A phenylalanine on a helix of the target, a putative nucleic acid-binding protein from Micrococcales, meets side chains from two helices of a 65-residue minibinder.

Target sequence: MVSAVTEQRPRSTFVFDDGPLSHFTEAGWLGLLELFVADGEAWLPDTVQHELGAGVDAHPHLRQVLDATWLKVTPVGPAETVAYGFYFGRLVETPPTNVGECGVLALAEFHEAIAVIDDGDARALAKERGVQMTSTISILCDLVTNKHLGFAAAERVADNLLRTEYRLPFAAGGFRQFVSENGLIDPYE

Starting binder: MSKSNEPFTPEQIEKIAELMAIFYENPATEEEVRAELRKNIPDLSDARVEFLVKHLMEMQERRAQ

This is the structural model for those sequences.
Amino acid sequence: MVSAVTEQRPRSTFVFDDGPLSHFTEAGWLGLLELFVADGEAWLPDTVQHELGAGVDAHPHLRQVLDATWLKVTPVGPAETVAYGFYFGRLVETPPTNVGECGVLALAEFHEAIAVIDDGDARALAKERGVQMTSTISILCDLVTNKHLGFAAAERVADNLLRTEYRLPFAAGGFRQFVSENGLIDPYE
Amino acid sequence: MSKSNEPFTPEQIEKIAELMAIFYENPATEEEVRAELRKNIPDLSDARVEFLVKHLMEMQERRAQ
């Protein structure tokens, strides 16, 4: 879609957690994340890549994420390792561990990029440290606001995500009420 | 008593970050990693030491790729 208006979205770098990537893919909607990124950059932390790779045998759809050319595999390297250690110490409990999110937050913090995270503990810590973030719900709302997705289609995508057992702050059919009550978008546009 | 789900203290977090940076640049064996954790963070439980050893070895493997 080519915009006829003068306003364009600013270019941004998005650092993706495994939750959004895996569940959008399982729901058949990975392409919506690519559409959302548009002419920006999408990073796949090597920590998230590792977690997705470990899951491919049980969940073959994850190979679609690992093969996606619009995702730039981005290492948590020496420059980011101190930040990674801080997030590791705050988020990781033994066992199980969520080291993927630590890579997301470390890269987003060090490079002043936008973390794409839905986990409440990760989001609370991002807020505490002033890390820019977005969420699955905010992405869907943004796609609707920018006319890339109709509201009814966004409702269907949210329900499809819930069918993959993704945890969202509403039950099936609840997207409209949630976005209205939280002032995120006007569902009657 | 202290449990495996107790948060790392701020001092422990600082030491973990420092050791991660060191082992990123200077890959080490599992036993060497364990020894440095015991030396630098002596108040870690055995379960937490083994957890950190596993993670640091995985980090070194990712670096090697």
């Amino acid at each position: 879609m080519v915009s006829a208006v003068t306003e364009q979205r600013p270019r941004s770098t998005f650092v993706f957690d495994d939750g959004p990537l895996s569940h959008f893919t399982e729901a058949g909607w990975l392409g919506l994340l690519e559409l959302f990124v548009a002419d920006g950059e999408a990073w796949l932390p090597d920590t998230v890549q590792h977690e997705l790779g470990a899951g491919v045998d049980a969940h073959p759809h994850l190979r679609q994420v690992l093969d996606a050319t619009w995702l730039k595999v981005t290492p948590v390297g020496p420059a980011e390792t101190v930040a990674y250690g801080f997030y590791f110490g705050r988020l990781v409990e033994t066992p199980p561990t969520n080291v993927g999110e630590c890579g997301v937050l470390a890269l987003a913090e060090f490079h002043e990029a936008i973390a794409v995270i839905d986990d409440g503990d990760a989001r609370a810590l991002a807020k505490e440290r002033g890390v820019q973030m977005t969420s699955t719900i905010s992405i869907l709302c943004d796609l609707v606001t920018n006319k890339h997705l109709g509201f009814a289609a966004a409702e269907r995508v949210a329900d499809n995500l819930l069918r993959t057992e993704y945890r969202l702050p509403f039950a099936a059919g609840g997207f409209r009420q949630f976005v209205s009550e939280n002032g995120l978008i006007d569902p009657y546009e | 008593m202290s449990k495996s789900n107790e948060p790392f203290t701020p001092e422990q977090i600082e030491k973990i970050a420092e050791l991660m940076a060191i082992f990123y640049e200077n890959p080490a064996t599992e036993e060497e990693v364990r020894a440095e954790l015991r030396k630098n963070i002596p108040d870690l439980s055995d379960a937490r030491v083994e957890f950190l050893v596993k993670h640091l070895m995985e980090m070194q493997e990712r670096r090697a790729q």

That phenylalanine, F88, touches binder residues M20 in helix 1 and F51, L52 and H55 in helix 3. Helix 1 also runs along the target from G77 to R90. All structures and effects described here are computed predictions, not measurements. Each variant is made from, and ranked against, the best design so far, called the incumbent.

## Variant 1: F51M

Binder F51, in helix 3, rests on target F88, V92 and T97. With F51M, the rank is essentially unchanged and the starting design stays. Methionine keeps F88 and V92 and trades T97 for P96, while binder H55 loses target V99, so gains and losses may cancel.

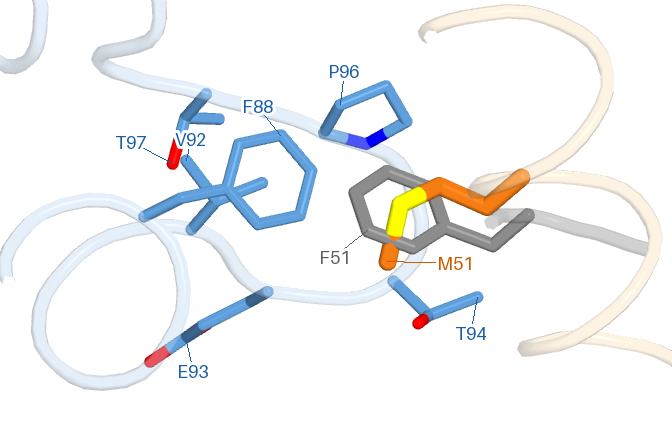
F51M near target F88, V92, P96 and T97, with the old side chain gray, the new one orange and target residues blue. In every panel, a dashed line is a polar contact in that particular model; some don't hold up in repeat predictions, and the text doesn't count them.

## Variant 2: Y24V

Y24V replaces a helix 1 tyrosine that lies against target G77 and P78. The variant ranks higher and becomes the incumbent. Valine retains P78, and binder M59 now reaches target Y84. The smaller side chain may let the helices settle more closely onto the target.

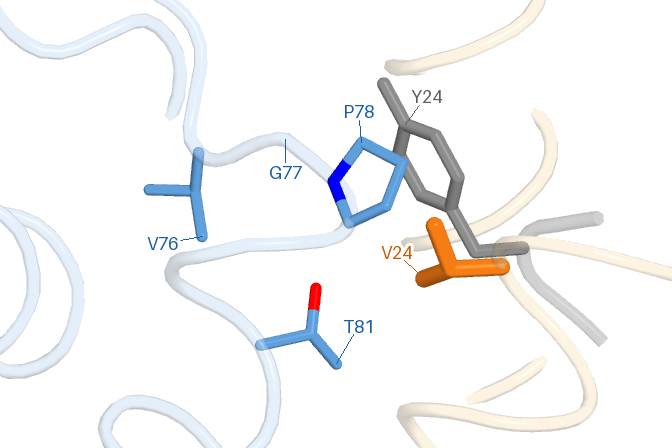
Y24V beside target G77, P78 and T81.

## Variant 3: M59A

M59A shortens the helix 3 methionine that touches target Y84. It ranks far lower, and the binder can no longer be placed reliably. Alanine probably lacks the reach to cover the tyrosine ring.

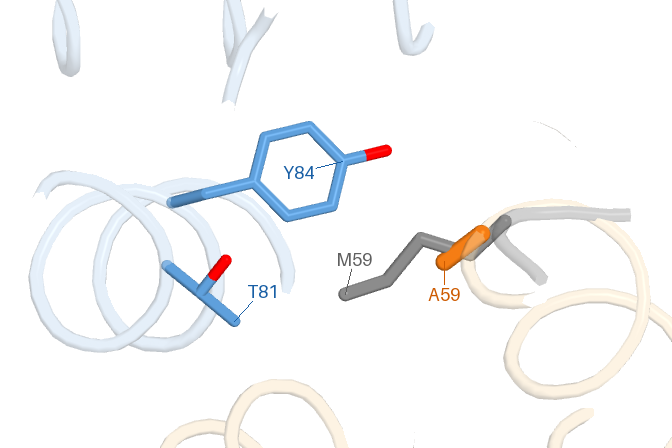
M59A, overlaid on the incumbent's pose, with target T81 and Y84.

## Variant 4: M20L

Binder M20, in helix 1, contacts both Y84 and F88 of the target. M20L ranks much lower and yields no dependable binding arrangement. Leucine is also hydrophobic, so shape is the likely problem: a branched side chain may not fit where flexible methionine does.

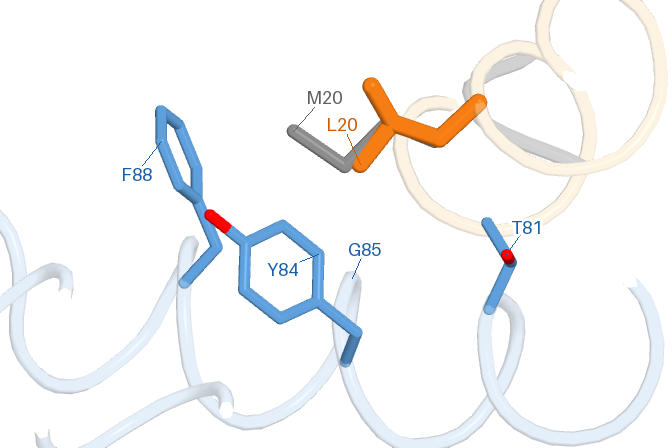
M20L with target Y84, G85 and F88.

## Variant 5: L52Q

L52Q puts an amide where a helix 3 leucine meets target F88. The rank falls steeply, and the binder's position becomes uncertain. Burying a polar group against the ring, without a hydrogen-bond partner, would plausibly be costly.

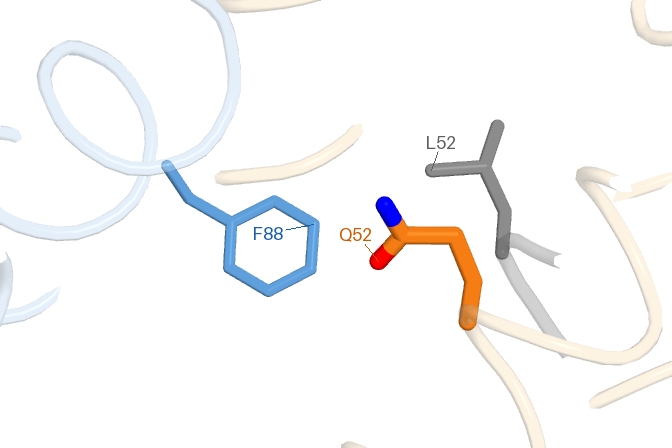
L52Q next to target F88.

## Variant 6: F51M

F51M is now made in the V24 background, where binder F51 touches target F88 and V92. It ranks higher and is carried forward. Methionine lies against F88 and P96. The same mutation was neutral alongside Y24, which suggests that its value depends on how the rest of the binder sits.

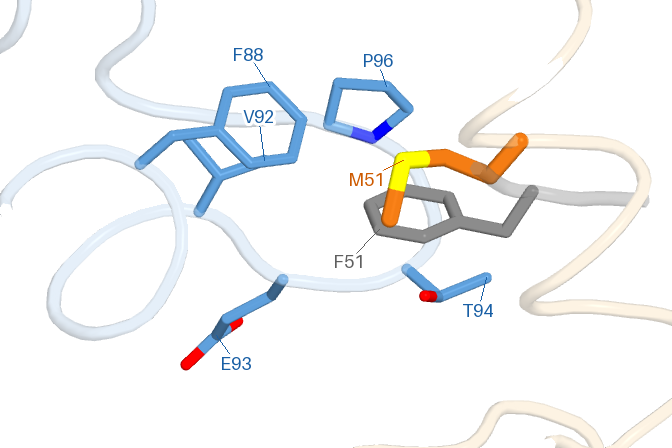
F51M among target F88, V92 and P96.

## Variant 7: N5K

N5, in the binder's N-terminal loop, grazes target E93 and T94. N5K ranks about level and is not kept. Lysine contacts E93 without forming a salt bridge, and may be too mobile to profit from the opposite charge.

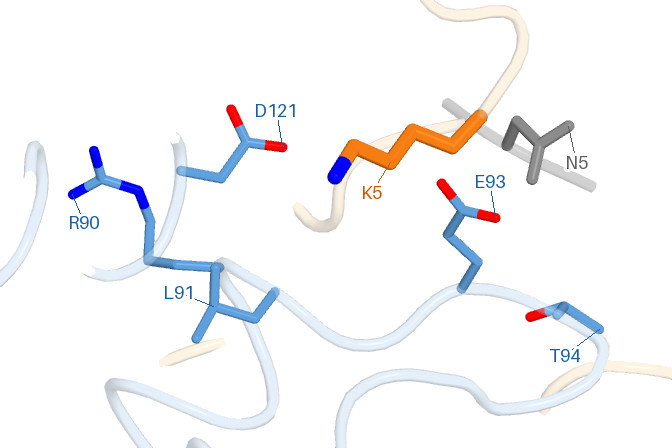
N5K near target R90, E93 and T94.

## Variant 8: V24T and A47E

V24T adds polarity at the contact with target P78, while A47E lengthens a helix 3 residue that skims target T94. Together they rank lower. Threonine still meets P78, and glutamate rests on T94. A hydroxyl may suit the nonpolar proline ring less than a methyl does, but this variant cannot separate the mutations.

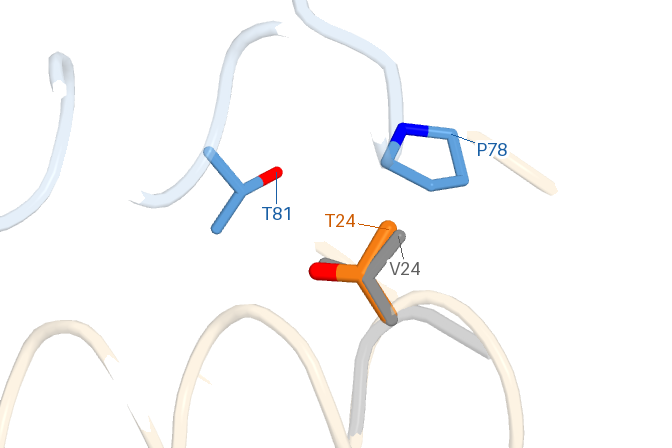
V24T with target P78 and T81.

## Variant 9: M51S

Binder M51 covers target F88 and P96. M51S ranks below the incumbent. Serine loses F88 and only brushes T94 and P96, suggesting that this position needs a sizeable nonpolar side chain.

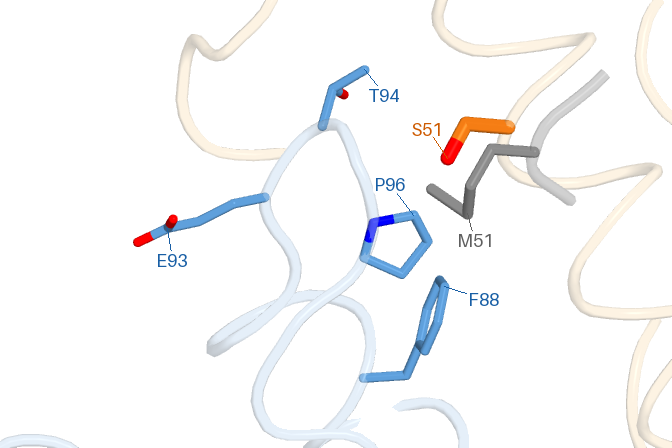
M51S near target F88, T94 and P96.

## Variant 10: I13V and M59D

I13V trims a helix 1 residue touching target F86, G89 and R90, and M59D places a charge at the contact with target Y84. The pair ranks lower. Valine keeps all three neighbours, whereas aspartate makes no lasting contact. Target T81 loses binder A21 but gains V24 and a hydrogen bond from R63. Lost packing on Y84 is a plausible cause, as with M59A, although I13V may contribute.

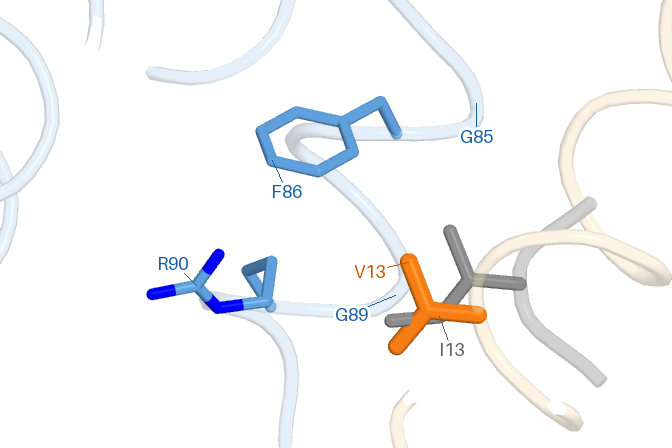
I13V against target F86, G89 and R90.

## Variant 11: I13T and R48K

I13T alters the same contact with target F86, G89 and R90, while R48K changes a helix 3 residue at the fringe of target T94. This variant ranks higher, and both mutations enter the incumbent. Lysine remains peripheral. Threonine releases R90, which now meets binder P7 and forms a salt bridge with binder E6. That exchange may explain the gain, though neither mutation is tested alone.

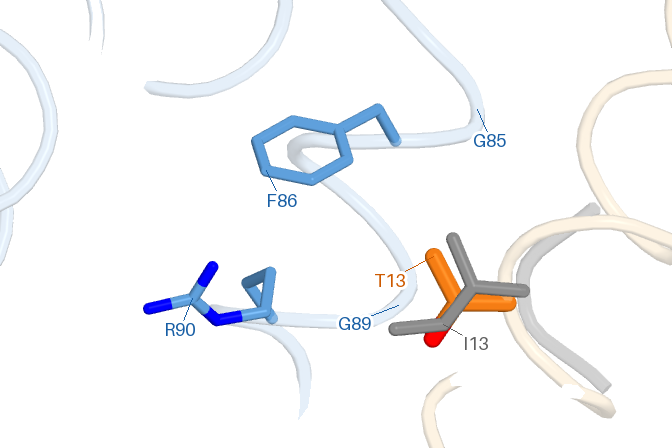
I13T with target F86, G89 and R90.

## Variant 12: V24I

V24I adds a carbon to the binder valine on target P78. The ranking hardly moves, so valine stays. Isoleucine also reaches T81, and the site appears to accept either aliphatic residue.

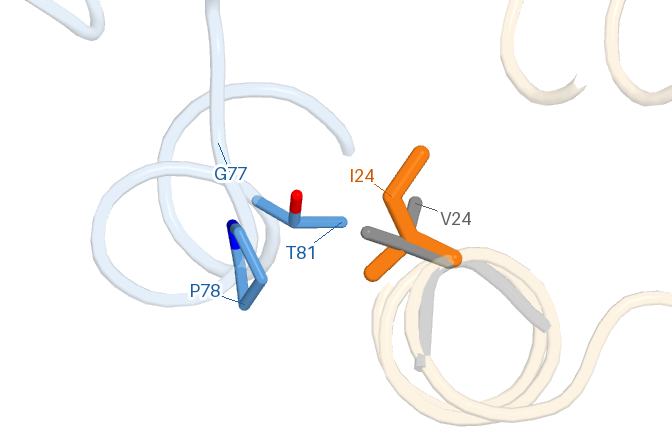
V24I beside target P78 and T81.

## Variant 13: L56I

Binder L56, in helix 3, has no persistent contact with the target. L56I ranks on a par with the incumbent and is set aside. Isoleucine makes none either, which probably explains the indifference.

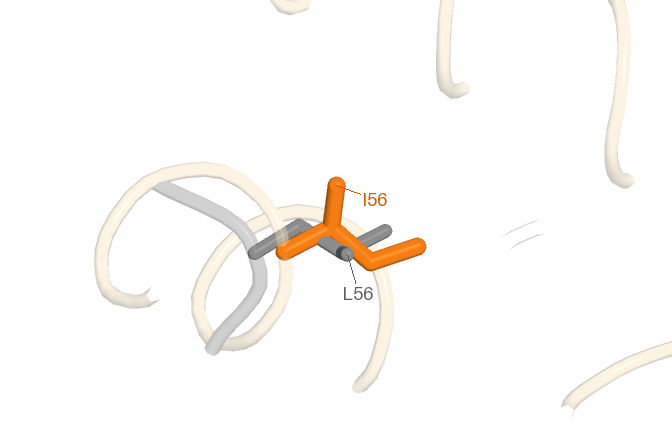
L56I, with no target residue near enough to show.

## Variant 14: E6T and P7V

E6T and P7V change the binder loop, where E6 pairs with target R90 and P7 lies along R90 to E93. The result is a lower rank. Threonine scarcely reaches R90, valine keeps only V92 and E93, and binder F8 loses its backbone hydrogen bond to target G89. Losing the charge, proline's rigidity or both may loosen the loop.

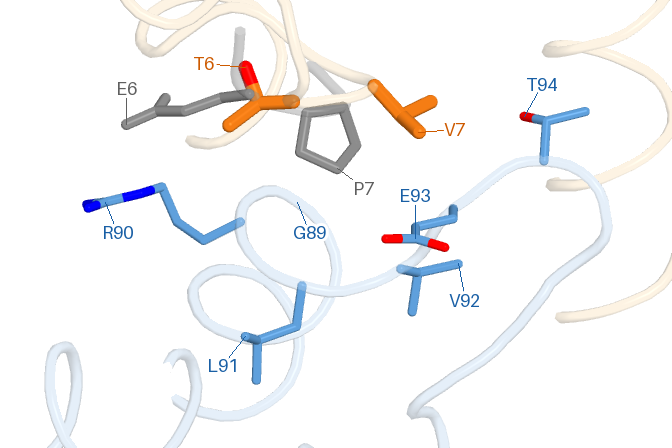
E6T and P7V along target G89 to T94.

## Variant 15: T13V

Binder T13 sits against target F86 and G89, and T13V swaps its hydroxyl for a methyl. The variant ranks lower. Valine picks up target R90, which loses binder P7 and its salt bridge with E6. Valine and threonine are similar in size, so polarity seems to matter: like isoleucine, valine may draw R90 away from the loop.

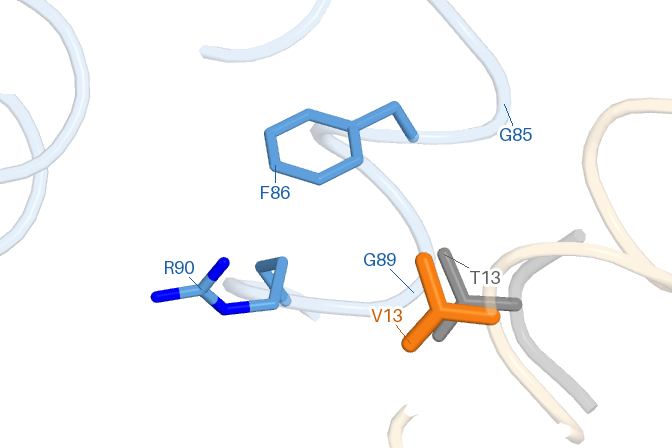
T13V near target F86, G89 and R90.

## Variant 16: A47E

A47E alone replaces the binder alanine that lightly touches target T94. It ranks about the same, and the incumbent stands. Glutamate makes fuller contact with T94 to no evident benefit. This points to V24T as the likelier liability in variant 8, although the background differs.

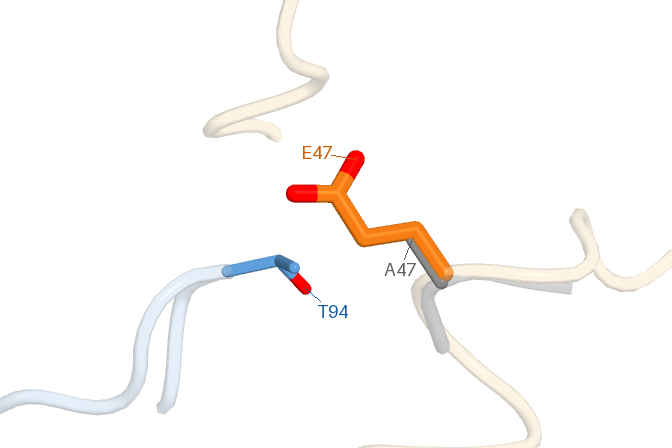
A47E next to target T94.

## What the predictions favor

The best design is variant 11, which carries I13T, Y24V, R48K and F51M and ranks far higher than the start.

Final binder: MSKSNEPFTPEQTEKIAELMAIFVENPATEEEVRAELRKNIPDLSDAKVEMLVKHLMEMQERRAQ

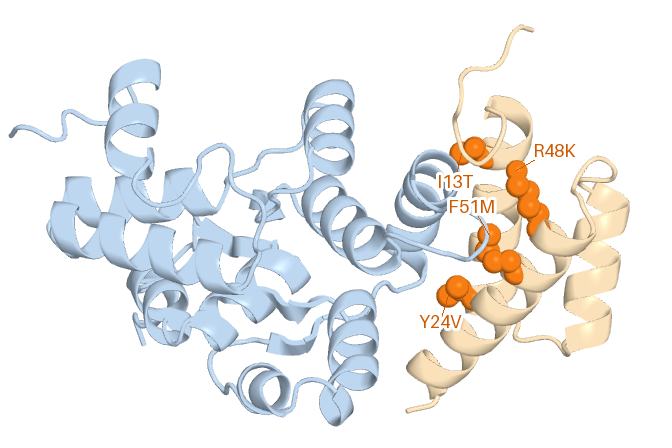
The final complex, with the target pale blue, the binder pale orange and side chains that differ from the start as orange spheres.

The predictions favor nonpolar cover for the target's aromatic pair, Y84 and F88. Binder M20 spans both rings, M51 and L52 meet F88, and M59 meets Y84. Binder H55 adds a modelled hydrogen bond to Y84, and R62 a salt bridge to target D46, though neither position is varied. Against target P78, binder position 24 does best with valine or isoleucine.

Around target R90 the preference is more polar: threonine at binder position 13, with glutamate and proline at positions 6 and 7 to engage the arginine. The substitutions tried at binder positions 5, 47 and 56 make little difference. The predictions disfavor leucine at 20, small or polar replacements at 51 and 59, glutamine at 52, valine at 13 and, less certainly, threonine at 24.